# Editing an antibody Fv against a Mos1 transposase HTH domain-containing protein

A histidine stood out on one helix of the target, a Mos1 transposase HTH domain-containing protein from Trichonephila. In the starting complex, both antibody chains met at its ring, surrounding it with aromatic and acidic side chains.

Target sequence: MEVTRVEQRAYIKIAVLRKRNAMECHSELVEALGNNALPYHTVARWIGMFQQGDEQRSRRPVSVRTDLARAVIEQLMDYIKSHGLH

Starting Fv: VH: EVQLVESGGGLVQPGGSLRLSCAASGYTFTNYFIHWVRQAPGKGLEWVGYNYIRDGNTNYNEKFKGRFTISSDKSKNTAYLQMNSLRAEDTAVYYCSRDGGPVDLAYWGQGTLVTVSS VL: DIQMTQSPSSLSASVGDRVTITCRASQAIYDDLAWYQQKPGKAPKLLIYSATSLETGVPSRFSGSGSGTDFTLTISSLQPEDFATYYCQEDGSDVFTFGQGTKVEIK

Co-folded model of the target and the binder:
Amino acid sequence: MEVTRVEQRAYIKIAVLRKRNAMECHSELVEALGNNALPYHTVARWIGMFQQGDEQRSRRPVSVRTDLARAVIEQLMDYIKSHGLH
Amino acid sequence: EVQLVESGGGLVQPGGSLRLSCAASGYTFTNYFIHWVRQAPGKGLEWVGYNYIRDGNTNYNEKFKGRFTISSDKSKNTAYLQMNSLRAEDTAVYYCSRDGGPVDLAYWGQGTLVTVSS
Amino acid sequence: DIQMTQSPSSLSASVGDRVTITCRASQAIYDDLAWYQQKPGKAPKLLIYSATSLETGVPSRFSGSGSGTDFTLTISSLQPEDFATYYCQEDGSDVFTFGQGTKVEIK
Repeated sequence: MEVTRVEQRAYIKIAVLRKRNAMECHSELVEALGNNALPYHTVARWIGMFQQGDEQRSRRPVSVRTDLARAVIEQLMDYIKSHGLH
Repeated sequence: EVQLVESGGGLVQPGGSLRLSCAASGYTFTNYFIHWVRQAPGKGLEWVGYNYIRDGNTNYNEKFKGRFTISSDKSKNTAYLQMNSLRAEDTAVYYCSRDGGPVDLAYWGQGTLVTVSS
Repeated sequence: DIQMTQSPSSLSASVGDRVTITCRASQAIYDDLAWYQQKPGKAPKLLIYSATSLETGVPSRFSGSGSGTDFTLTISSLQPEDFATYYCQEDGSDVFTFGQGTKVEIK
């Protein structure tokens, strides 16, 4: 099962809440996803964005509103945690 | 509010070395990437490399690996580009730029000119 | 590494014209593309990020479109201040390749 960019972004947001740094987060994605993992720069940039609480001013907007996007992201994170370890 | 100021450019002979500085202000220096981008006279933009200030991670355009080193000093809010073994084709205006935090190069310095000539 | 090819390399246009500039990536980059404007003697200015999102303060006559490998910058009605050189850049990798640039000149 392929893990999408949206799912990886959700994982990164959770990693920020768990106080993971960019190297730790990227390493976990590479371990789980190999070549499908987002590049280091992308992971680090998103971590910086989430740490600043810059969701309202995101430069990579998604099609869903913030409250709906959060709910969808939380559902996908359970999926990634239970599945992306494989 | 966000400001980036390059300095250290000048005239240098082929084979010489030069260190450029990028003084940053108006934001939390450790939270962003600093990129170096150059532009030879009459030519397009060429990405040199980046430094993620928080953890020191760097990456380079393969063209410059071995000759150019990007670094930073968190206590001075300053990024550096060390250029060694300079050649005539390294003559360019050198810019530093910050990712537009969340993304992309939204903030640029005014550039510093490096001239490599006998 | 990803190659970015812009076309045309230059064009001549009149005030009020609709101008389109294209950028092609050698491999898919999703929407990880930015457009910049540069005037002589000045640093580049970000216009469009994430292929289609307008940067703050950029006039609405600028728009970006495309995804994957083929991207377009459009100026719907060219203004005198829009005569400049335009660059695309991919930022979906750990390498940040610029296109060669497109010079927009007054006819």

That histidine was target His41, with Tyr40 and Arg45 on the same helix. Numbering ran sequentially along each chain, following no antibody scheme. All structures and binding effects here, however plausible, were computed rather than measured. Each candidate was built on the best design so far, called the reference.

## Heavy-chain D55E + light-chain Y30H

My guess from the prediction was that D55E + Y30H greatly strengthened binding. Like the old aspartate, heavy-chain Glu55 touched target Met23 and hydrogen-bonded to Tyr40. Presumably through its extra methylene, it also reached target Asn21 and Ala22 and hydrogen-bonded to the backbone of Ala22 and Met23. Light-chain His30 kept the contact with target Arg5 and added Arg60.

Elsewhere, target Arg45 gained a salt bridge with heavy-chain Asp99 and hydrogen bonds to the CDR-H3 backbone. Neither edit could be credited alone, and the pair became the reference.

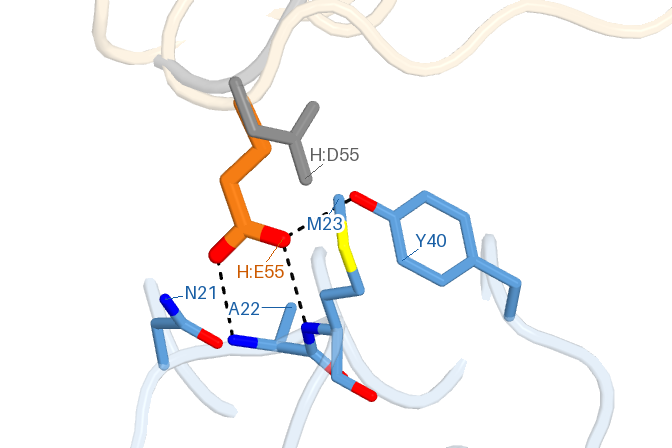
Heavy-chain D55E beside target Asn21, Ala22, Met23 and Tyr40, with the old side chain gray, the new one orange and target residues blue. Here and below, any dashes link polar atoms that lie close in one sampled model; a bond that most other predictions lack is treated as absent in the text.

## Heavy-chain Y50Q + N57W

According to the prediction, Y50Q + N57W made the binder far worse at holding the target. Heavy-chain Tyr50 had rested against target His41, and heavy-chain Asn57 against target Tyr40. The candidate could not be placed reliably, so a missing ring at 50 and crowding at 57 were only possible explanations.

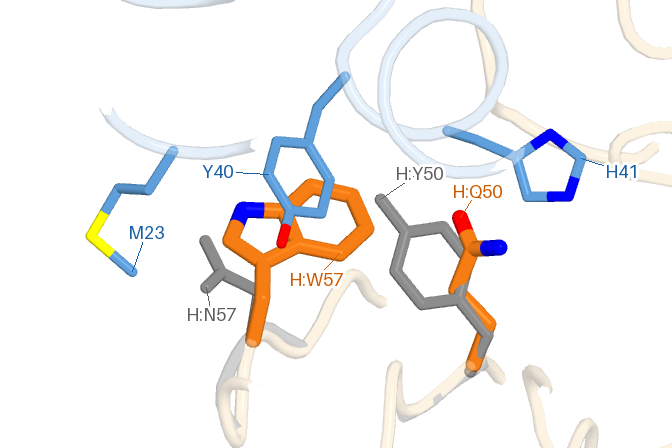
Heavy-chain Y50Q + N57W laid onto the earlier pose, with target Met23, Tyr40 and His41.

## Heavy-chain E55F + N57E

With E55F + N57E in place, modelled engagement of the target was far poorer than with the reference. No dependable complex emerged. Phenylalanine could not have supplied the side-chain hydrogen bonds of heavy-chain Glu55, although a new charge beside target Tyr40 may also have mattered.

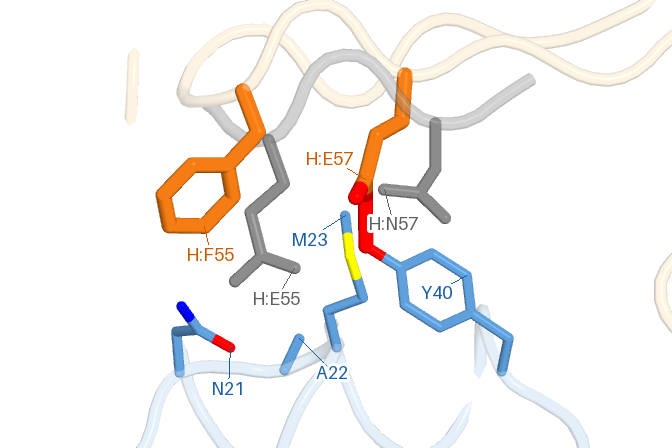
Heavy-chain E55F + N57E with target Asn21, Ala22, Met23 and Tyr40.

## Heavy-chain F33Y + Y52D

The F33Y + Y52D candidate's affinity was estimated to be far below the reference's. Heavy-chain Phe33 had covered target Tyr40, His41, Ala44 and Arg45, while heavy-chain Tyr52 had leaned on target Tyr40 and Ala44. The new geometry was uncertain, but a hydroxyl and a carboxylate may have been costly to bury there.

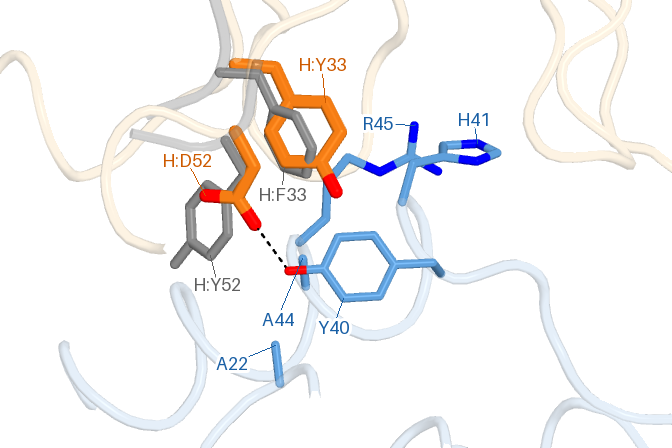
Heavy-chain F33Y + Y52D near target Tyr40, His41, Ala44 and Arg45.

## Heavy-chain N57H + D104E

Carrying N57H + D104E, the Fv was predicted to be a stronger binder, and it became the reference. Heavy-chain His57 lay against target Tyr40, as asparagine had. Heavy-chain Glu104 retained the salt bridge to target Arg45 and added packing against it, but lost the bridge to Arg59. Either the new ring or the longer acid may have improved the fit.

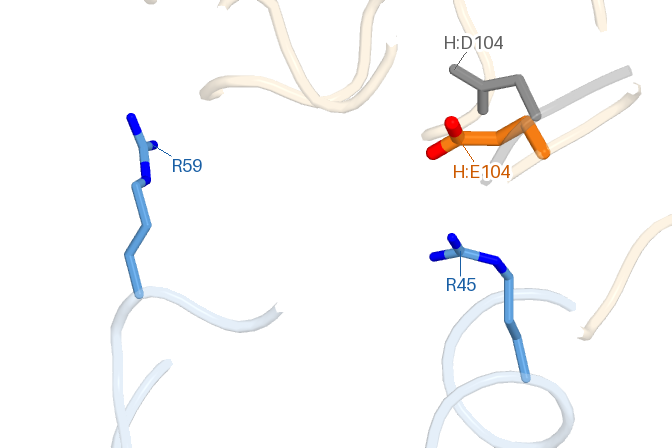
Heavy-chain D104E with target Arg45 and Arg59.

## Heavy-chain Y52W + R54P

My reading of the prediction was that Y52W + R54P strengthened binding, and both edits were carried forward. Heavy-chain Trp52 kept the tyrosine's contacts with target Tyr40 and Ala44. Heavy-chain Pro54 gave up arginine's hydrogen bond to target Gln51. Heavy-chain Asp99 also stopped packing against target His41, and heavy-chain Glu104 lost its bridge to target Arg45. The contacts thus did not explain the gain, though a broader ring or a stiffer loop might have.

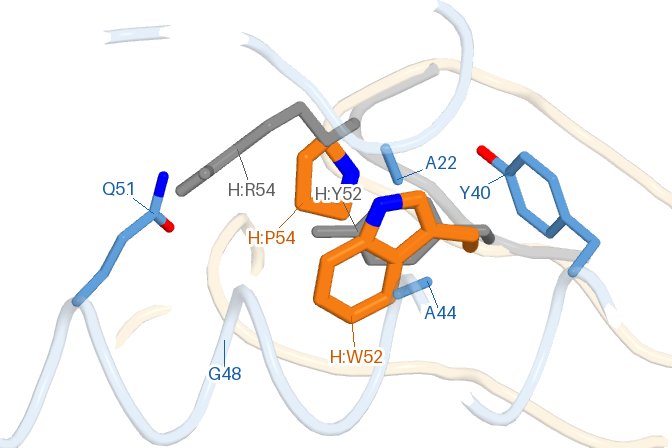
Heavy-chain Y52W + R54P near target Ala22, Tyr40, Ala44 and Gln51.

## Heavy-chain F33L + G101N

According to the prediction, F33L + G101N made the binder better at holding the target, giving a new reference. Heavy-chain Leu33 stayed against target His41 and Arg45 but released Ala44. Heavy-chain Asn101 traded glycine's backbone hydrogen bond to target Arg45 for contact with Met49 and a hydrogen bond to Gln52.

Heavy-chain Tyr50 and Trp52 now reached target Tyr40 and Ala22, respectively. Target His41 gained a hydrogen bond with the light-chain Asp91 backbone and lost one with heavy-chain Asp99. The smaller leucine may have let its neighbours settle closer, but its share was not isolated.

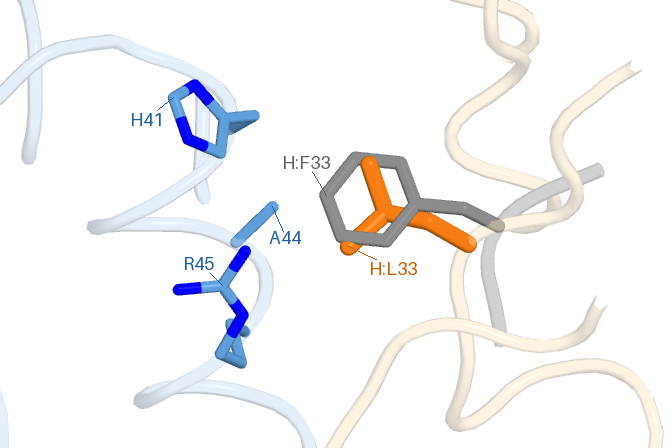
Heavy-chain F33L with target His41, Ala44 and Arg45.

## Heavy-chain Y32H + light-chain F96T

With Y32H + F96T in place, the target was predicted to be engaged about as well as by the reference, which was retained. Heavy-chain His32 preserved tyrosine's hydrogen bond to target Gln52 without its packing. Light-chain Thr96 lost phenylalanine's contact with target His41. Contacts elsewhere around target Tyr40, His41 and Arg45 came and went, perhaps cancelling out.

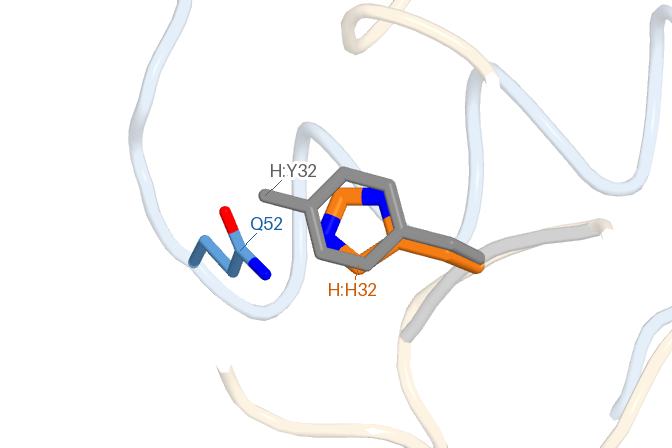
Heavy-chain Y32H beside target Gln52.

## Light-chain T56W + S93M

The T56W + S93M candidate's estimated affinity was much lower than the reference's. Light-chain Trp56 grazed target Arg59, where threonine had made no lasting contact, and light-chain Met93 lost serine's faint contacts with target Pro39 and His41. The binder shifted, losing the contacts of heavy-chain Leu33 and the salt bridge of Asp99 with target Arg45, as well as light-chain His30's packing against target Arg5. Added bulk at the rim had perhaps unsettled the centre.

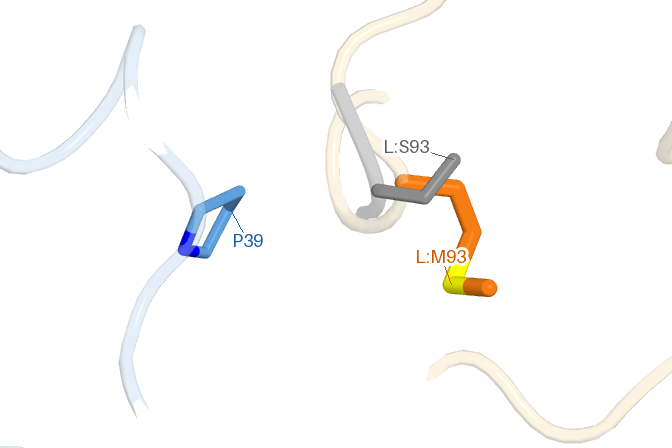
Light-chain S93M near target Pro39.

## Heavy-chain Y32I + N101D

Carrying Y32I + N101D, the Fv was expected to bind more weakly than the reference. Heavy-chain Ile32 made no persistent contact, and heavy-chain Asp101 left target Met49 and merely rested against Gln52. Both positions had stopped hydrogen-bonding to that glutamine, plausibly because neither new side chain could act as a donor.

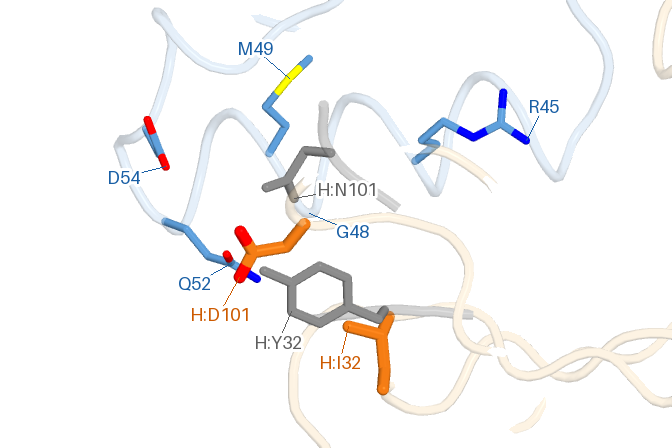
Heavy-chain Y32I + N101D near target Arg45, Met49, Gln52 and Asp54.

## Heavy-chain N31I + Y50I

My guess, given the prediction, was that N31I + Y50I sharply weakened binding. Heavy-chain Asn31 had touched target Gln52, and heavy-chain Tyr50 had spanned target Tyr40 and His41. With no trustworthy structure, I could only suspect that branched isoleucine suited one or both sites poorly.

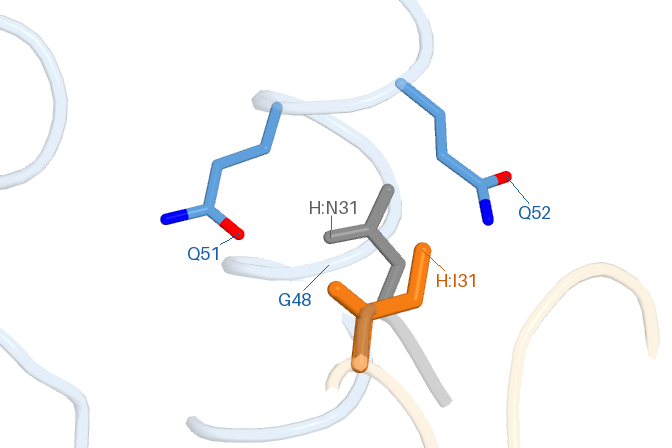
Heavy-chain N31I with target Gly48, Gln51 and Gln52.

## Heavy-chain W52L + P102E

According to the prediction, W52L + P102E left the binder much less able to hold the target. Heavy-chain Trp52 had covered target Ala22, Tyr40 and Ala44, and heavy-chain Pro102 had met target Arg57. The binding mode was unresolved, leaving lost aromatic surface and a looser CDR-H3 as conjectures.

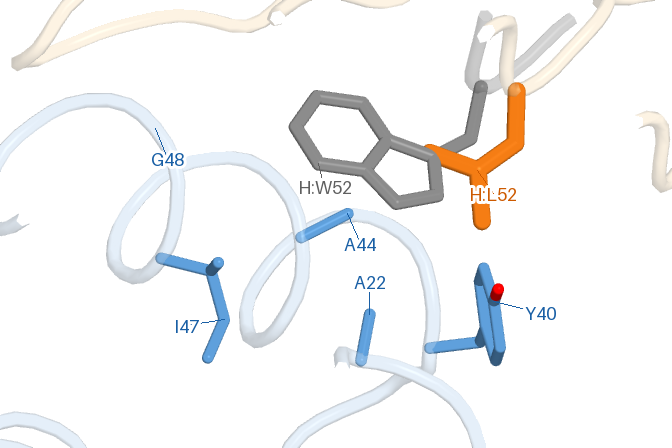
Heavy-chain W52L laid onto the earlier pose, near target Ala22, Tyr40 and Ala44.

## Heavy-chain Y50V + light-chain F96I

With Y50V + F96I in place, computed engagement was worse than with the reference. Heavy-chain Val50 lost the tyrosine's contacts with target Tyr40 and His41. Light-chain Ile96 still touched that histidine, but light-chain Asp91 and Asp94 lost hydrogen bonds to it. Every replacement of heavy-chain Tyr50 had fared poorly, suggesting that its ring mattered, though each came with another edit.

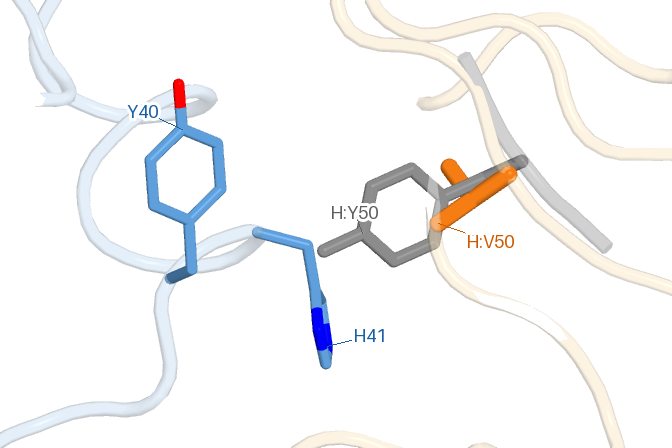
Heavy-chain Y50V with target Tyr40 and His41.

## Heavy-chain Y32W + light-chain D91L

The affinity of Y32W + D91L was estimated to be far lower than the reference's. Heavy-chain Trp32 left target Gln52 for Arg45. Light-chain Leu91 kept only its backbone hydrogen bond to target His41, losing aspartate's other contacts there and its salt bridge to Arg45. Removing an acid that linked those residues seemed a likely cost, although the tryptophan may have contributed.

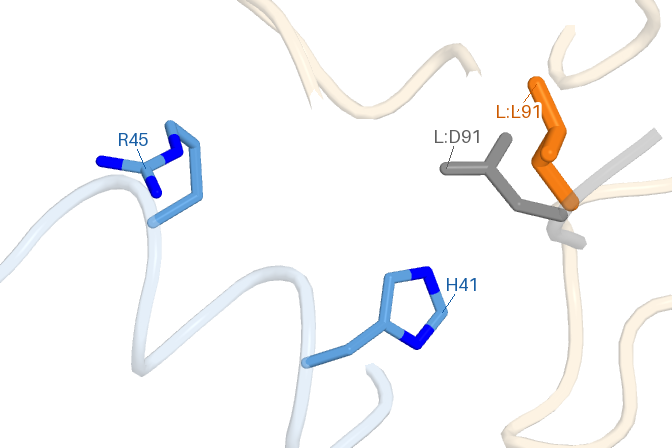
Light-chain D91L with target His41 and Arg45.

## Heavy-chain P102W + light-chain G92M

Carrying P102W + G92M, the Fv was predicted to be a far weaker binder than the reference. Heavy-chain Trp102 exchanged proline's contact with target Arg57 for Thr42, Trp46 and Arg60, and its backbone hydrogen-bonded to target Arg45. Light-chain Met92 only brushed target Pro39, as glycine had, and His41. The binder moved, separating heavy-chain Leu33, Trp52 and Asn101 from target His41, Ala22 and Met49, respectively. The new contacts apparently did not repay that displacement.

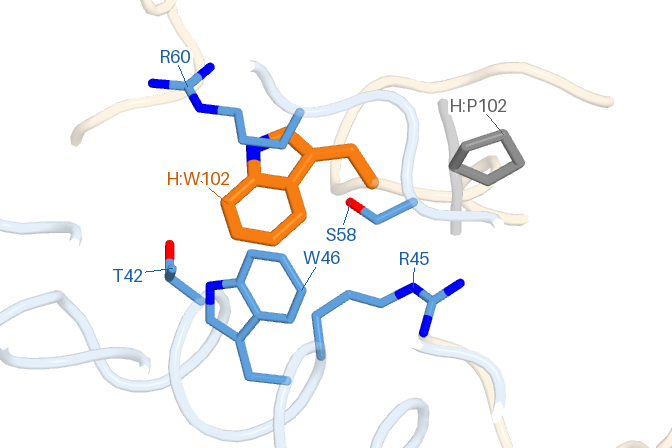
Heavy-chain P102W with the old binder laid onto the new pose, near target Thr42, Arg45, Trp46 and Arg60.

## The final reference

The best design carried heavy-chain F33L + Y52W + R54P + D55E + N57H + G101N + D104E and light-chain Y30H. It was predicted to bind far better than the start. Its interface was confidently modelled and again included the salt bridge from heavy-chain Glu104 to target Arg45.

Final Fv: VH: EVQLVESGGGLVQPGGSLRLSCAASGYTFTNYLIHWVRQAPGKGLEWVGYNWIPEGHTNYNEKFKGRFTISSDKSKNTAYLQMNSLRAEDTAVYYCSRDGNPVELAYWGQGTLVTVSS VL: DIQMTQSPSSLSASVGDRVTITCRASQAIHDDLAWYQQKPGKAPKLLIYSATSLETGVPSRFSGSGSGTDFTLTISSLQPEDFATYYCQEDGSDVFTFGQGTKVEIK

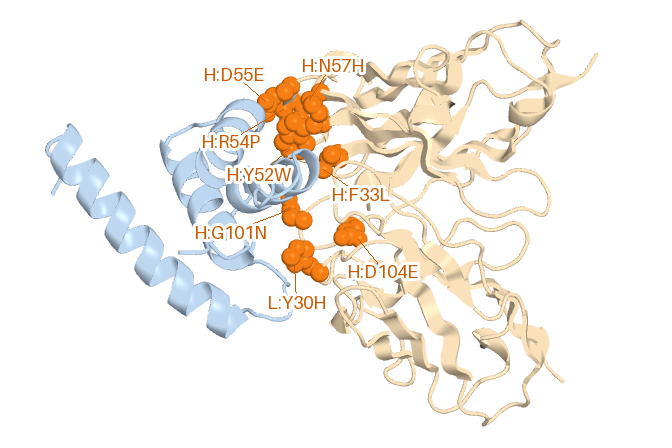
The whole final complex, with the target pale blue, the binder pale orange and side chains that differ from the start as orange spheres.

## What the target wanted

Because edits came in pairs, preferences at single positions remained inferences. Around target Tyr40, His41 and Ala44, the predictions favored the rings of heavy-chain Tyr50, Trp52 and His57, with leucine sufficient at heavy-chain 33. They also favored a glutamate at heavy-chain 55, long enough to reach the target backbone at Ala22 and Met23.

Acids suited the basic surface. Heavy-chain Asp99 and Glu104 and light-chain Asp91 paired with target Arg45, while light-chain Asp91 and Asp94 hydrogen-bonded to target His41. Light-chain Asp31 and Asp32 met target Arg60 and Arg5, respectively. Target Gln52 instead appeared to prefer hydrogen-bond donors at heavy-chain 32 and 101.

The predictions disfavored candidates that removed the ring at heavy-chain 50 or 52, or put a hydrophobic residue at heavy-chain 55 or light-chain 91. They also disfavored pairs that added bulk at heavy-chain 102 and light-chain 92, or at light-chain 56 and 93, both of which shifted the binder on the target.